# Antibody Fv variants against a PTS EIIB type-2 domain-containing protein

The target was a PTS EIIB type-2 domain-containing protein from the Terrabacteria group.

Target sequence: MKKIVIACGAGLATSSMVKDKVEAILKQKGIAFQTVQCTLTEVDNYDGSVDLIITTMRVRKKYHSPVLSGSAYLSGVNEDEVTAKMLEILQG

Starting Fv, numbered sequentially along each chain: VH: EVQLVQSGAEVKKPGESLKISCKGSGYNFTKYNIGWVRQMPGKGLEWMGLIRTFSLFAEYSPSFQGQVTISADKSITTAYLQWSSLKASDTAMYYCARFNEDDVDAYDSWGQGTLVTVSS VL: DIVMTQTPLSSPVTLGQPASISCRSSQSLERDKGTYMLSWLQQRPGQPPRLLIYEASNRFSGVPDRFSGSGAGTDFTLKISRVEAEDVGVYYCMQVLQITDTFGGGTKVEIK

Predicted complex (target, then binder):
Amino acid sequence: MKKIVIACGAGLATSSMVKDKVEAILKQKGIAFQTVQCTLTEVDNYDGSVDLIITTMRVRKKYHSPVLSGSAYLSGVNEDEVTAKMLEILQG
Amino acid sequence: EVQLVQSGAEVKKPGESLKISCKGSGYNFTKYNIGWVRQMPGKGLEWMGLIRTFSLFAEYSPSFQGQVTISADKSITTAYLQWSSLKASDTAMYYCARFNEDDVDAYDSWGQGTLVTVSS
Amino acid sequence: DIVMTQTPLSSPVTLGQPASISCRSSQSLERDKGTYMLSWLQQRPGQPPRLLIYEASNRFSGVPDRFSGSGAGTDFTLKISRVEAEDVGVYYCMQVLQITDTFGGGTKVEIK
Repeated sequence: MKKIVIACGAGLATSSMVKDKVEAILKQKGIAFQTVQCTLTEVDNYDGSVDLIITTMRVRKKYHSPVLSGSAYLSGVNEDEVTAKMLEILQG
Repeated sequence: EVQLVQSGAEVKKPGESLKISCKGSGYNFTKYNIGWVRQMPGKGLEWMGLIRTFSLFAEYSPSFQGQVTISADKSITTAYLQWSSLKASDTAMYYCARFNEDDVDAYDSWGQGTLVTVSS
Repeated sequence: DIVMTQTPLSSPVTLGQPASISCRSSQSLERDKGTYMLSWLQQRPGQPPRLLIYEASNRFSGVPDRFSGSGAGTDFTLKISRVEAEDVGVYYCMQVLQITDTFGGGTKVEIK
């Protein structure tokens, strides 16, 4: 079971879009997962206890869990590269 | 060798459109983000937003959301700032800046500025 | 948004004397222990901004050693040990921890 946080600073629509894309990919790959949407201020509650944090905005704060930008899923540009990185983190 | 070269000064009338440019050179363009900063005459610096050059996803300050469009063209290593309908209050100096994420974590290279004057 | 408050607004200084500029943020700028995402910029008259200090205390390449940054948490200081004529301009602090990136209001350094 892979645990993933999807963090936003504003706008639930952006984090929901990223969540839907991520879940569809993981389901297609047969990876068992659990996702949680939260705000940036809530990420600390999950840091170190989840397999991946995906952000919808630029954040320079360091976390113990791996961090990946989800902005490619919002724009549709370079999604394949971000997906490859996500799978490398989750399967490696 | 890192350079950001901006397009030249513009004199426009209210209601006209405008697209100004910021060409990056001397580095891997898609590896670093480009921010845009406004400076109204006699005033301080205001962060407008940035373009994530890898994903071409733009993020905006709440004050500028819906007021401008930030974009980029990777093939010519150029970022853009665009208005669909200029106002007199858009009269300002506009700077682009590169965010260096490697070991600096700051806007370490700045364009020379583009003066936009909007008057009837 | 993280609000940046800069004092003083203006700092007239006798040539060769020190100057000190304060910047306060509405929340901690700590990225990880001991690292603060605060930049200092210099804008000389008629010129674009220029990076002086990054991560609160590190001088950027080519910046004279008379410029120094210090501070932690929410309170930061830029010092110029001996002001020279070329140091005239406006100095800004800027937080880059998270979007929206924000500037202080600026401090004008002028001679006499």

All structures and binding effects described here were computed, not measured.

1. Our model suggested that heavy-chain E101D/light-chain R31A hindered recognition of the target. Heavy-chain E101, in CDR-H3, had formed a salt bridge with target R60, while light-chain R31, in CDR-L1, had lain along target R60, K61 and K62. Aspartate has less reach than glutamate, and alanine offers little surface, so either could have loosened the hold on this basic loop. The variant could not be placed reliably, and the starting design remained the current lead.

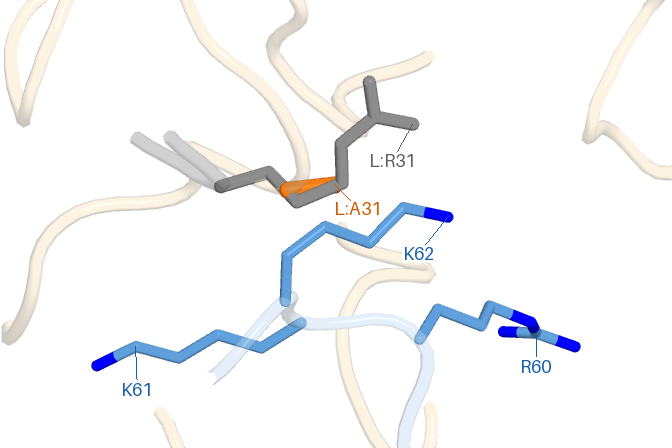
Light-chain R31A beside target R60, K61 and K62, with the old side chain gray, the new one orange and target residues blue. In every panel, a dashed line is a polar contact in that particular model; a bond that most other predictions lack is treated as absent in the text.

2. Heavy-chain F54L/light-chain V96N amounted to a predicted downgrade to binding. Heavy-chain F54, in CDR-H2, had rested against target N78, E81 and V82, whereas light-chain V96, in CDR-L3, had only grazed target R58 and R60. Loss of the aromatic ring was a plausible cause, but this step gave no dependable structure and did not separate the substitutions. Neither was kept.

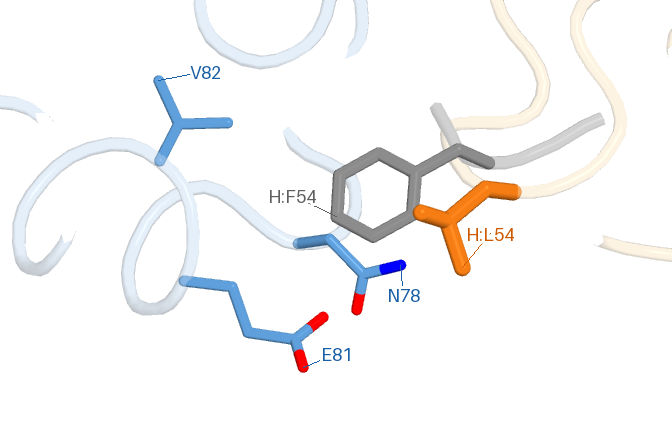
Heavy-chain F54L, overlaid on the earlier pose, with target N78, E81 and V82.

3. The light-chain M37L variant was set against the current lead, and its predicted binding was superior. The CDR-L1 methionine had made no consistent contact, but leucine settled against target R60. Its branched, less flexible side chain may have given the arginine a steadier surface to lean on. M37L was carried forward.

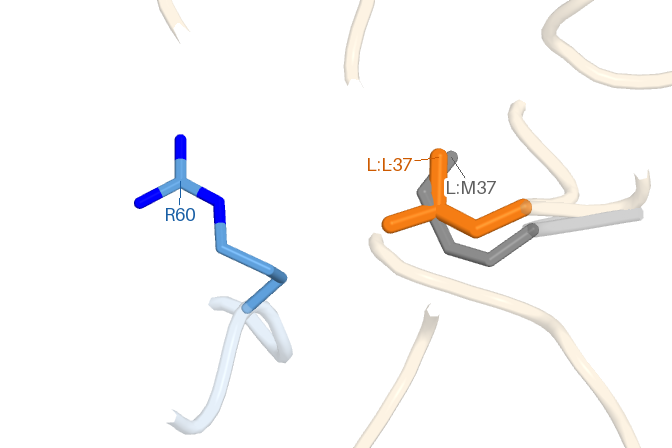
Light-chain M37L with target R60.

4. The model indicated that heavy-chain F99P severely hindered recognition. This CDR-H3 phenylalanine had contacted both target R58 and R60, and the variant had no reliable binding arrangement. Proline removes the broad ring and constrains the backbone, so lost contact and a distorted loop were both possible causes. The substitution was dropped.

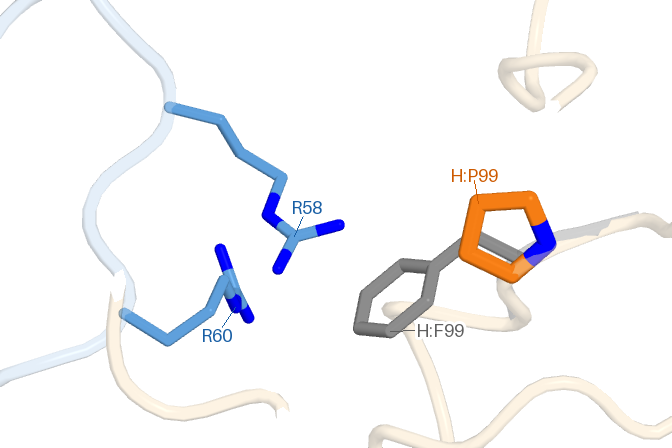
Heavy-chain F99P, overlaid on the earlier pose, with target R58 and R60.

5. Heavy-chain F54L, this time alone, was a large downgrade to predicted binding. The leucine's contacts could not be established, but the step isolated a substitution from step 2. Leucine is also hydrophobic, which suggested that the patch formed by target N78, E81 and V82 needed the size or flat face of the ring. Phenylalanine stayed.

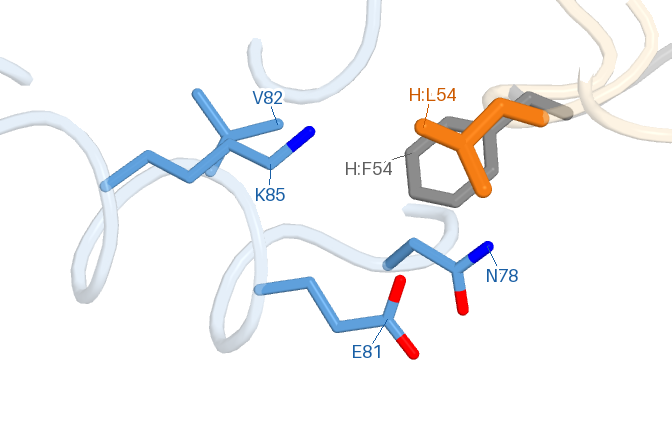
Heavy-chain F54L with target N78, E81, V82 and K85.

6. Against the current lead, the heavy-chain F57L/F99I variant was far inferior in computed binding. Heavy-chain F57, in CDR-H2, had covered target S71, L74 and S75, and heavy-chain F99 had met target R58 and R60. Smaller aliphatic side chains may have left gaps at either site, although no trustworthy structure emerged to show this. Both substitutions were discarded.

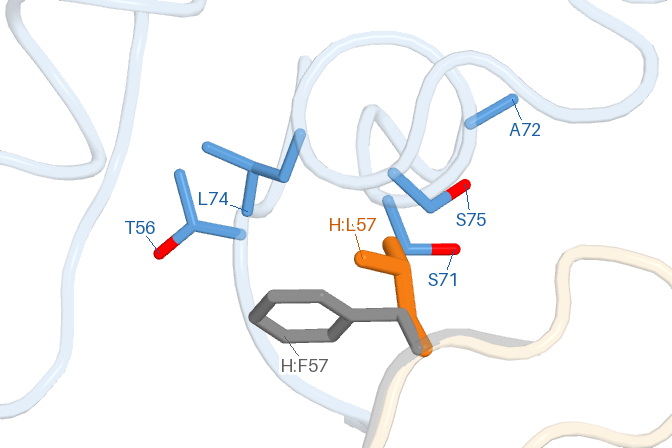
Heavy-chain F57L, overlaid on the earlier pose, near target S71, L74 and S75.

7. Our model suggested that heavy-chain L50N/F57M greatly hindered recognition. In CDR-H2, a polar amide replaced the leucine that had touched target R58, and a flexible chain replaced the ring lying on target S71, L74 and S75. Either could have weakened the packing, but the new contacts were uncertain. The current lead was unchanged.

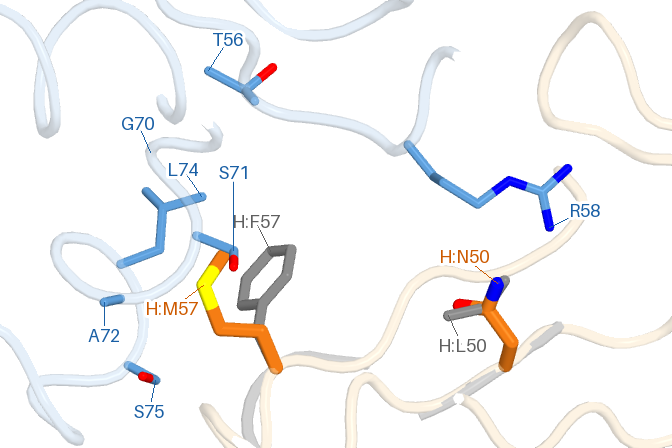
Heavy-chain L50N/F57M, overlaid on the earlier pose, near target R58, S71, L74 and S75.

8. Light-chain R31Y/I99D counted as a downgrade to modelled binding. Light-chain R31 had run along target R60 to K62, with a backbone hydrogen bond to K62, and light-chain I99, in CDR-L3, had touched target M57 and R58. Removing a positive charge and adding a negative one might be expected to suit a basic loop, but lost packing may have outweighed any such benefit. The variant had no well-defined placement and was set aside.

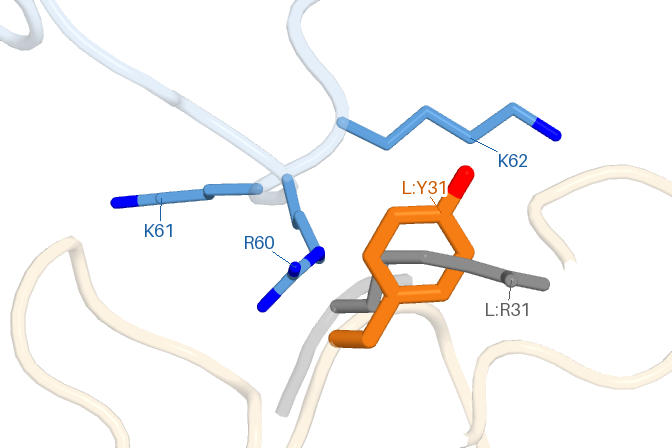
Light-chain R31Y with target R60, K61 and K62.

9. The heavy-chain L50H/F99D variant was compared with the current lead, and its predicted binding was superior. Histidine kept the contact with target R58, while aspartate replaced the ring's packing with salt bridges to target R58 and R60. Heavy-chain D103 and light-chain V96 gained backbone hydrogen bonds to target R60, although heavy-chain E101 lost its salt bridge there and heavy-chain R52 let go of target M57. Charge pairing with the arginines probably helped, but neither substitution was tested alone. Both were carried forward.

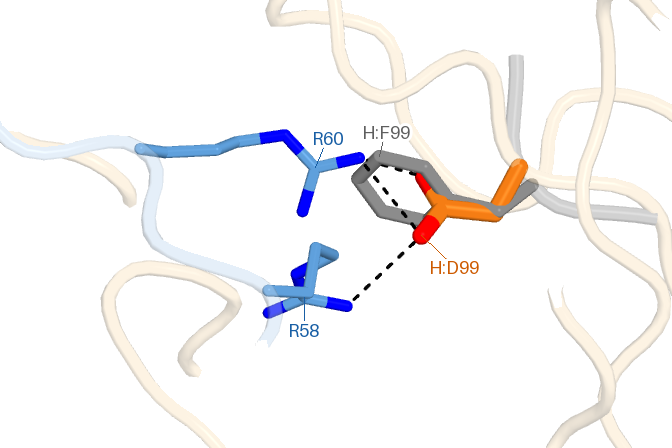
Heavy-chain F99D with target R58 and R60.

10. The model indicated that heavy-chain N33D/D99F enhanced recognition. Heavy-chain position 33, in CDR-H1, went from brushing target R58 to forming a salt bridge with it. Heavy-chain position 99 gave up its salt bridges, and the restored ring lay against target R60. Heavy-chain E101 now paired with target R58 and light-chain D101 with target R60, while light-chain L37 lost its contact with that residue. The arginines apparently could take their acidic partners from several positions, leaving room for aromatic packing too. This variant became the current lead.

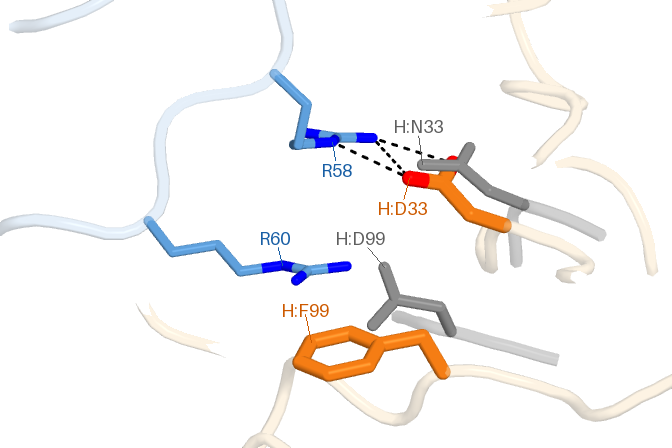
Heavy-chain N33D/D99F with target R58 and R60.

11. Heavy-chain R52T/F57Y was a predicted upgrade to binding. Heavy-chain R52, in CDR-H2, had hydrogen-bonded to target S69 but also held a positive charge close to target R58. The small, neutral threonine only skimmed target R58 and S71, and tyrosine preserved the ring's contacts with target S71 and L74. Relief of charge repulsion was a reasonable explanation, though the tyrosine may also have contributed. Both were retained.

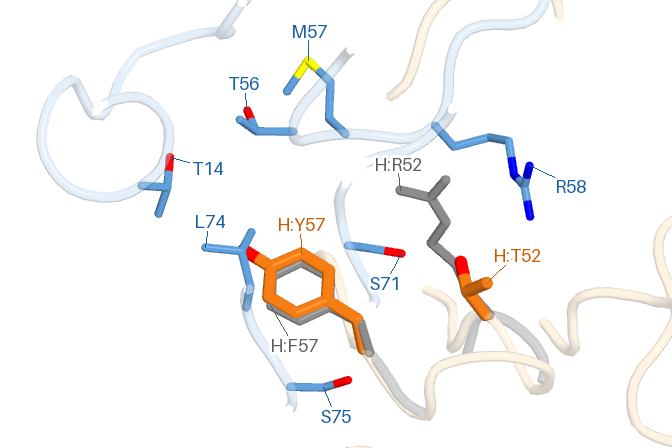
Heavy-chain R52T/F57Y near target M57, R58, S71, L74 and S75.

12. Set against the current lead, the heavy-chain Y57K variant had far inferior predicted binding. Tyrosine had rested on target S71 and L74, and the lysine variant could not be positioned with confidence. A flexible, charged side chain was probably a poor match for this uncharged patch. The result supported a preference for an aromatic ring here, consistent with steps 6 and 7, and tyrosine stayed.

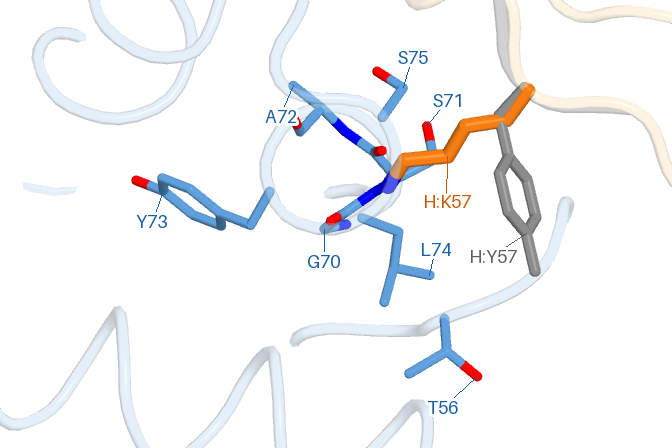
Heavy-chain Y57K, overlaid on the earlier pose, near target S71, L74 and S75.

13. Our model suggested that light-chain Q98G enhanced recognition. The CDR-L3 glutamine had made no lasting contact, whereas the glycine and neighbouring light-chain I99 both formed backbone hydrogen bonds to target R58. That arginine also gained contact with heavy-chain E59 and exchanged its salt bridge with heavy-chain D33 for one with light-chain D101. Glycine's conformational freedom may have let the loop turn its backbone toward the target. Q98G was carried forward.

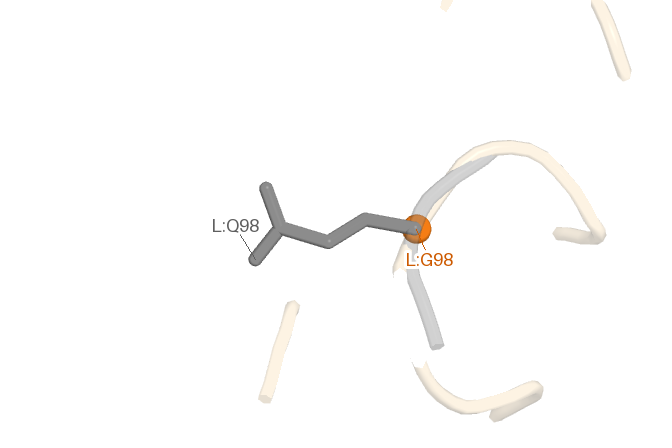
Light-chain Q98G, with no target residue near enough to be drawn.

14. Light-chain D101F amounted to a large downgrade in computed binding. This CDR-L3 aspartate had formed salt bridges with both target R58 and R60, but phenylalanine scarcely reached R60. Heavy-chain H50 lost its contact with target R58, and heavy-chain E59 lost its hydrogen bond to that residue's backbone. Heavy-chain D33 picked up both arginines, yet this apparently could not make up for the missing acid. The substitution was rejected.

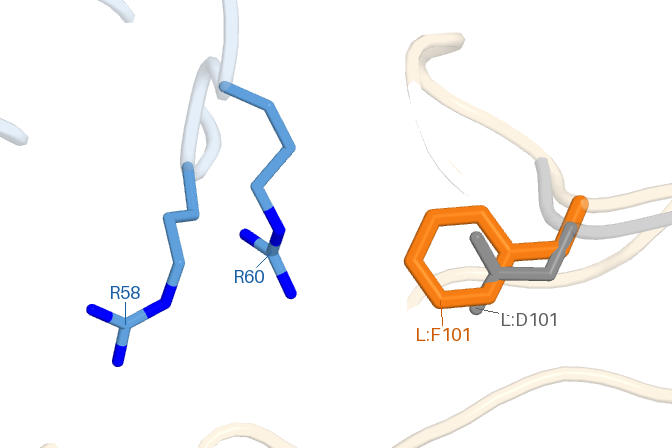
Light-chain D101F with target R58 and R60.

15. The heavy-chain L56I variant was about level with the current lead in predicted binding. Both isomers touched target V77 from CDR-H2, suggesting that this hydrophobic contact tolerated different branching. Light-chain R31 lost its backbone hydrogen bond to target K62 without evident cost. Leucine was kept.

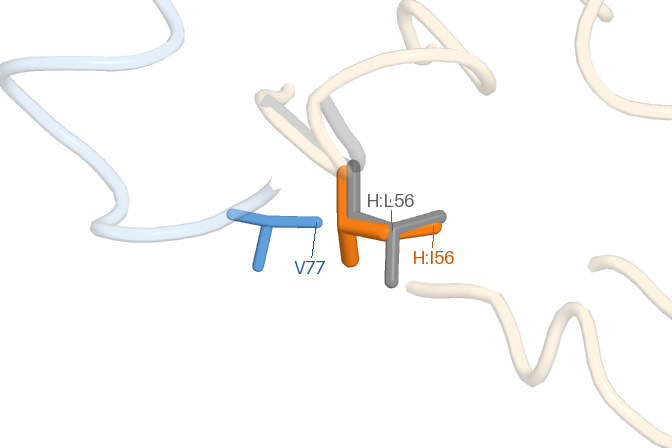
Heavy-chain L56I with target V77.

16. The model indicated that heavy-chain S55W/light-chain T100E strongly hindered recognition. The CDR-H2 serine had hydrogen-bonded to target S71. Tryptophan lost that bond and spread onto target N78 and V82, while heavy-chain F54 lost contact with target V82 and heavy-chain Y57 with target S75. Light-chain position 100, in CDR-L3, only grazed target R58 before and after. Crowding of the neighbouring rings seemed the likelier cause, though the glutamate could not be excluded. Neither was kept.

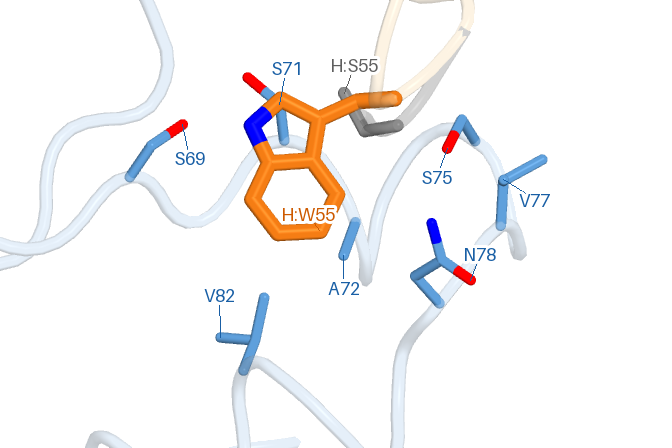
Heavy-chain S55W near target S71, A72, S75, N78 and V82.

17. Heavy-chain F99W was a neutral substitution for predicted binding. Tryptophan lay against target R60 as phenylalanine had. Either aromatic face can support an arginine, and the larger one found no additional partner. The current lead kept phenylalanine.

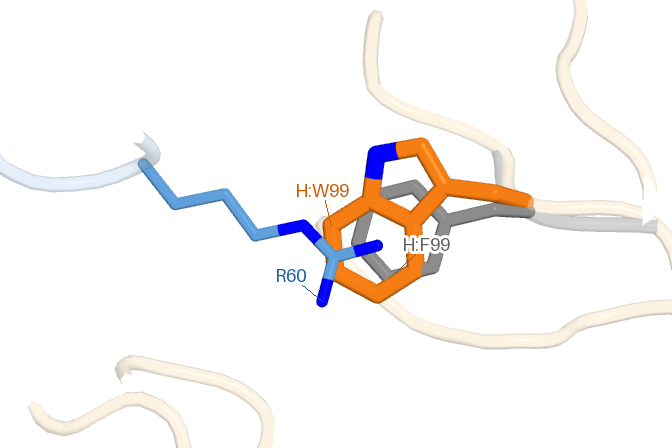
Heavy-chain F99W with target R60.

18. The light-chain L97I variant was set against the current lead, and its modelled binding was essentially indistinguishable. In CDR-L3, isoleucine kept leucine's contact with target K61 and added one with target R60, while light-chain R31 lost its own contact with R60. The gain and loss may have cancelled, and the substitution was not adopted.

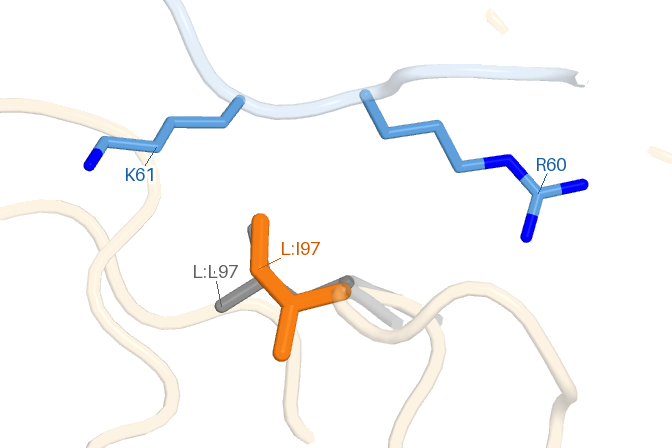
Light-chain L97I with target R60 and K61.

The best design overall came from step 13, and its predicted binding was far better than that of the start. It carried heavy-chain N33D/L50H/R52T/F57Y and light-chain M37L/Q98G, and its interface was modelled with confidence.

Final Fv: VH: EVQLVQSGAEVKKPGESLKISCKGSGYNFTKYDIGWVRQMPGKGLEWMGHITTFSLYAEYSPSFQGQVTISADKSITTAYLQWSSLKASDTAMYYCARFNEDDVDAYDSWGQGTLVTVSS VL: DIVMTQTPLSSPVTLGQPASISCRSSQSLERDKGTYLLSWLQQRPGQPPRLLIYEASNRFSGVPDRFSGSGAGTDFTLKISRVEAEDVGVYYCMQVLGITDTFGGGTKVEIK

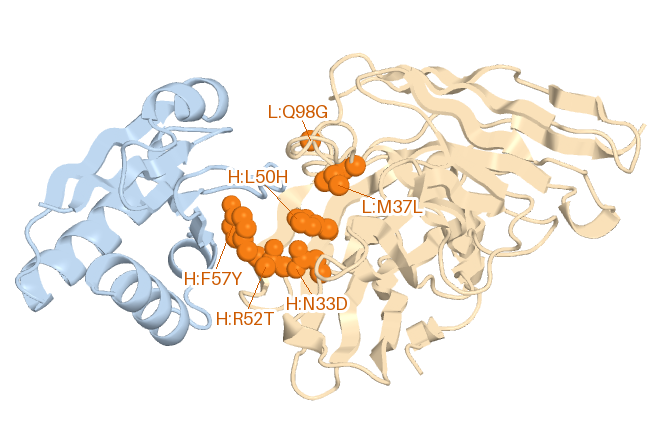
The whole final complex, with the target pale blue, the binder pale orange and side chains that differ from the start as orange spheres.

The predictions favored a binder that held two patches. Around target R58 and R60, they favored acidic partners, most clearly light-chain D101, and backbone hydrogen bonds from a CDR-L3 with glycine at 98. Heavy-chain 99 accepted phenylalanine or tryptophan, or aspartate alongside heavy-chain H50. Leucine was preferred at light-chain 37, although its direct contact did not persist. Heavy-chain D33, H50 and T52 were each supported only as part of a pair.

Across target S71 to V82, the predictions favored aromatic rings at heavy-chain 54 and 57, leucine or isoleucine at 56, and probably a small hydrogen-bonding residue at 55. They argued against leucine at heavy-chain 54, lysine at heavy-chain 57, proline at heavy-chain 99 and phenylalanine at light-chain 101. Less certainly, they disfavored bulk at heavy-chain 55, replacement of light-chain R31, and a positive charge beside target R58.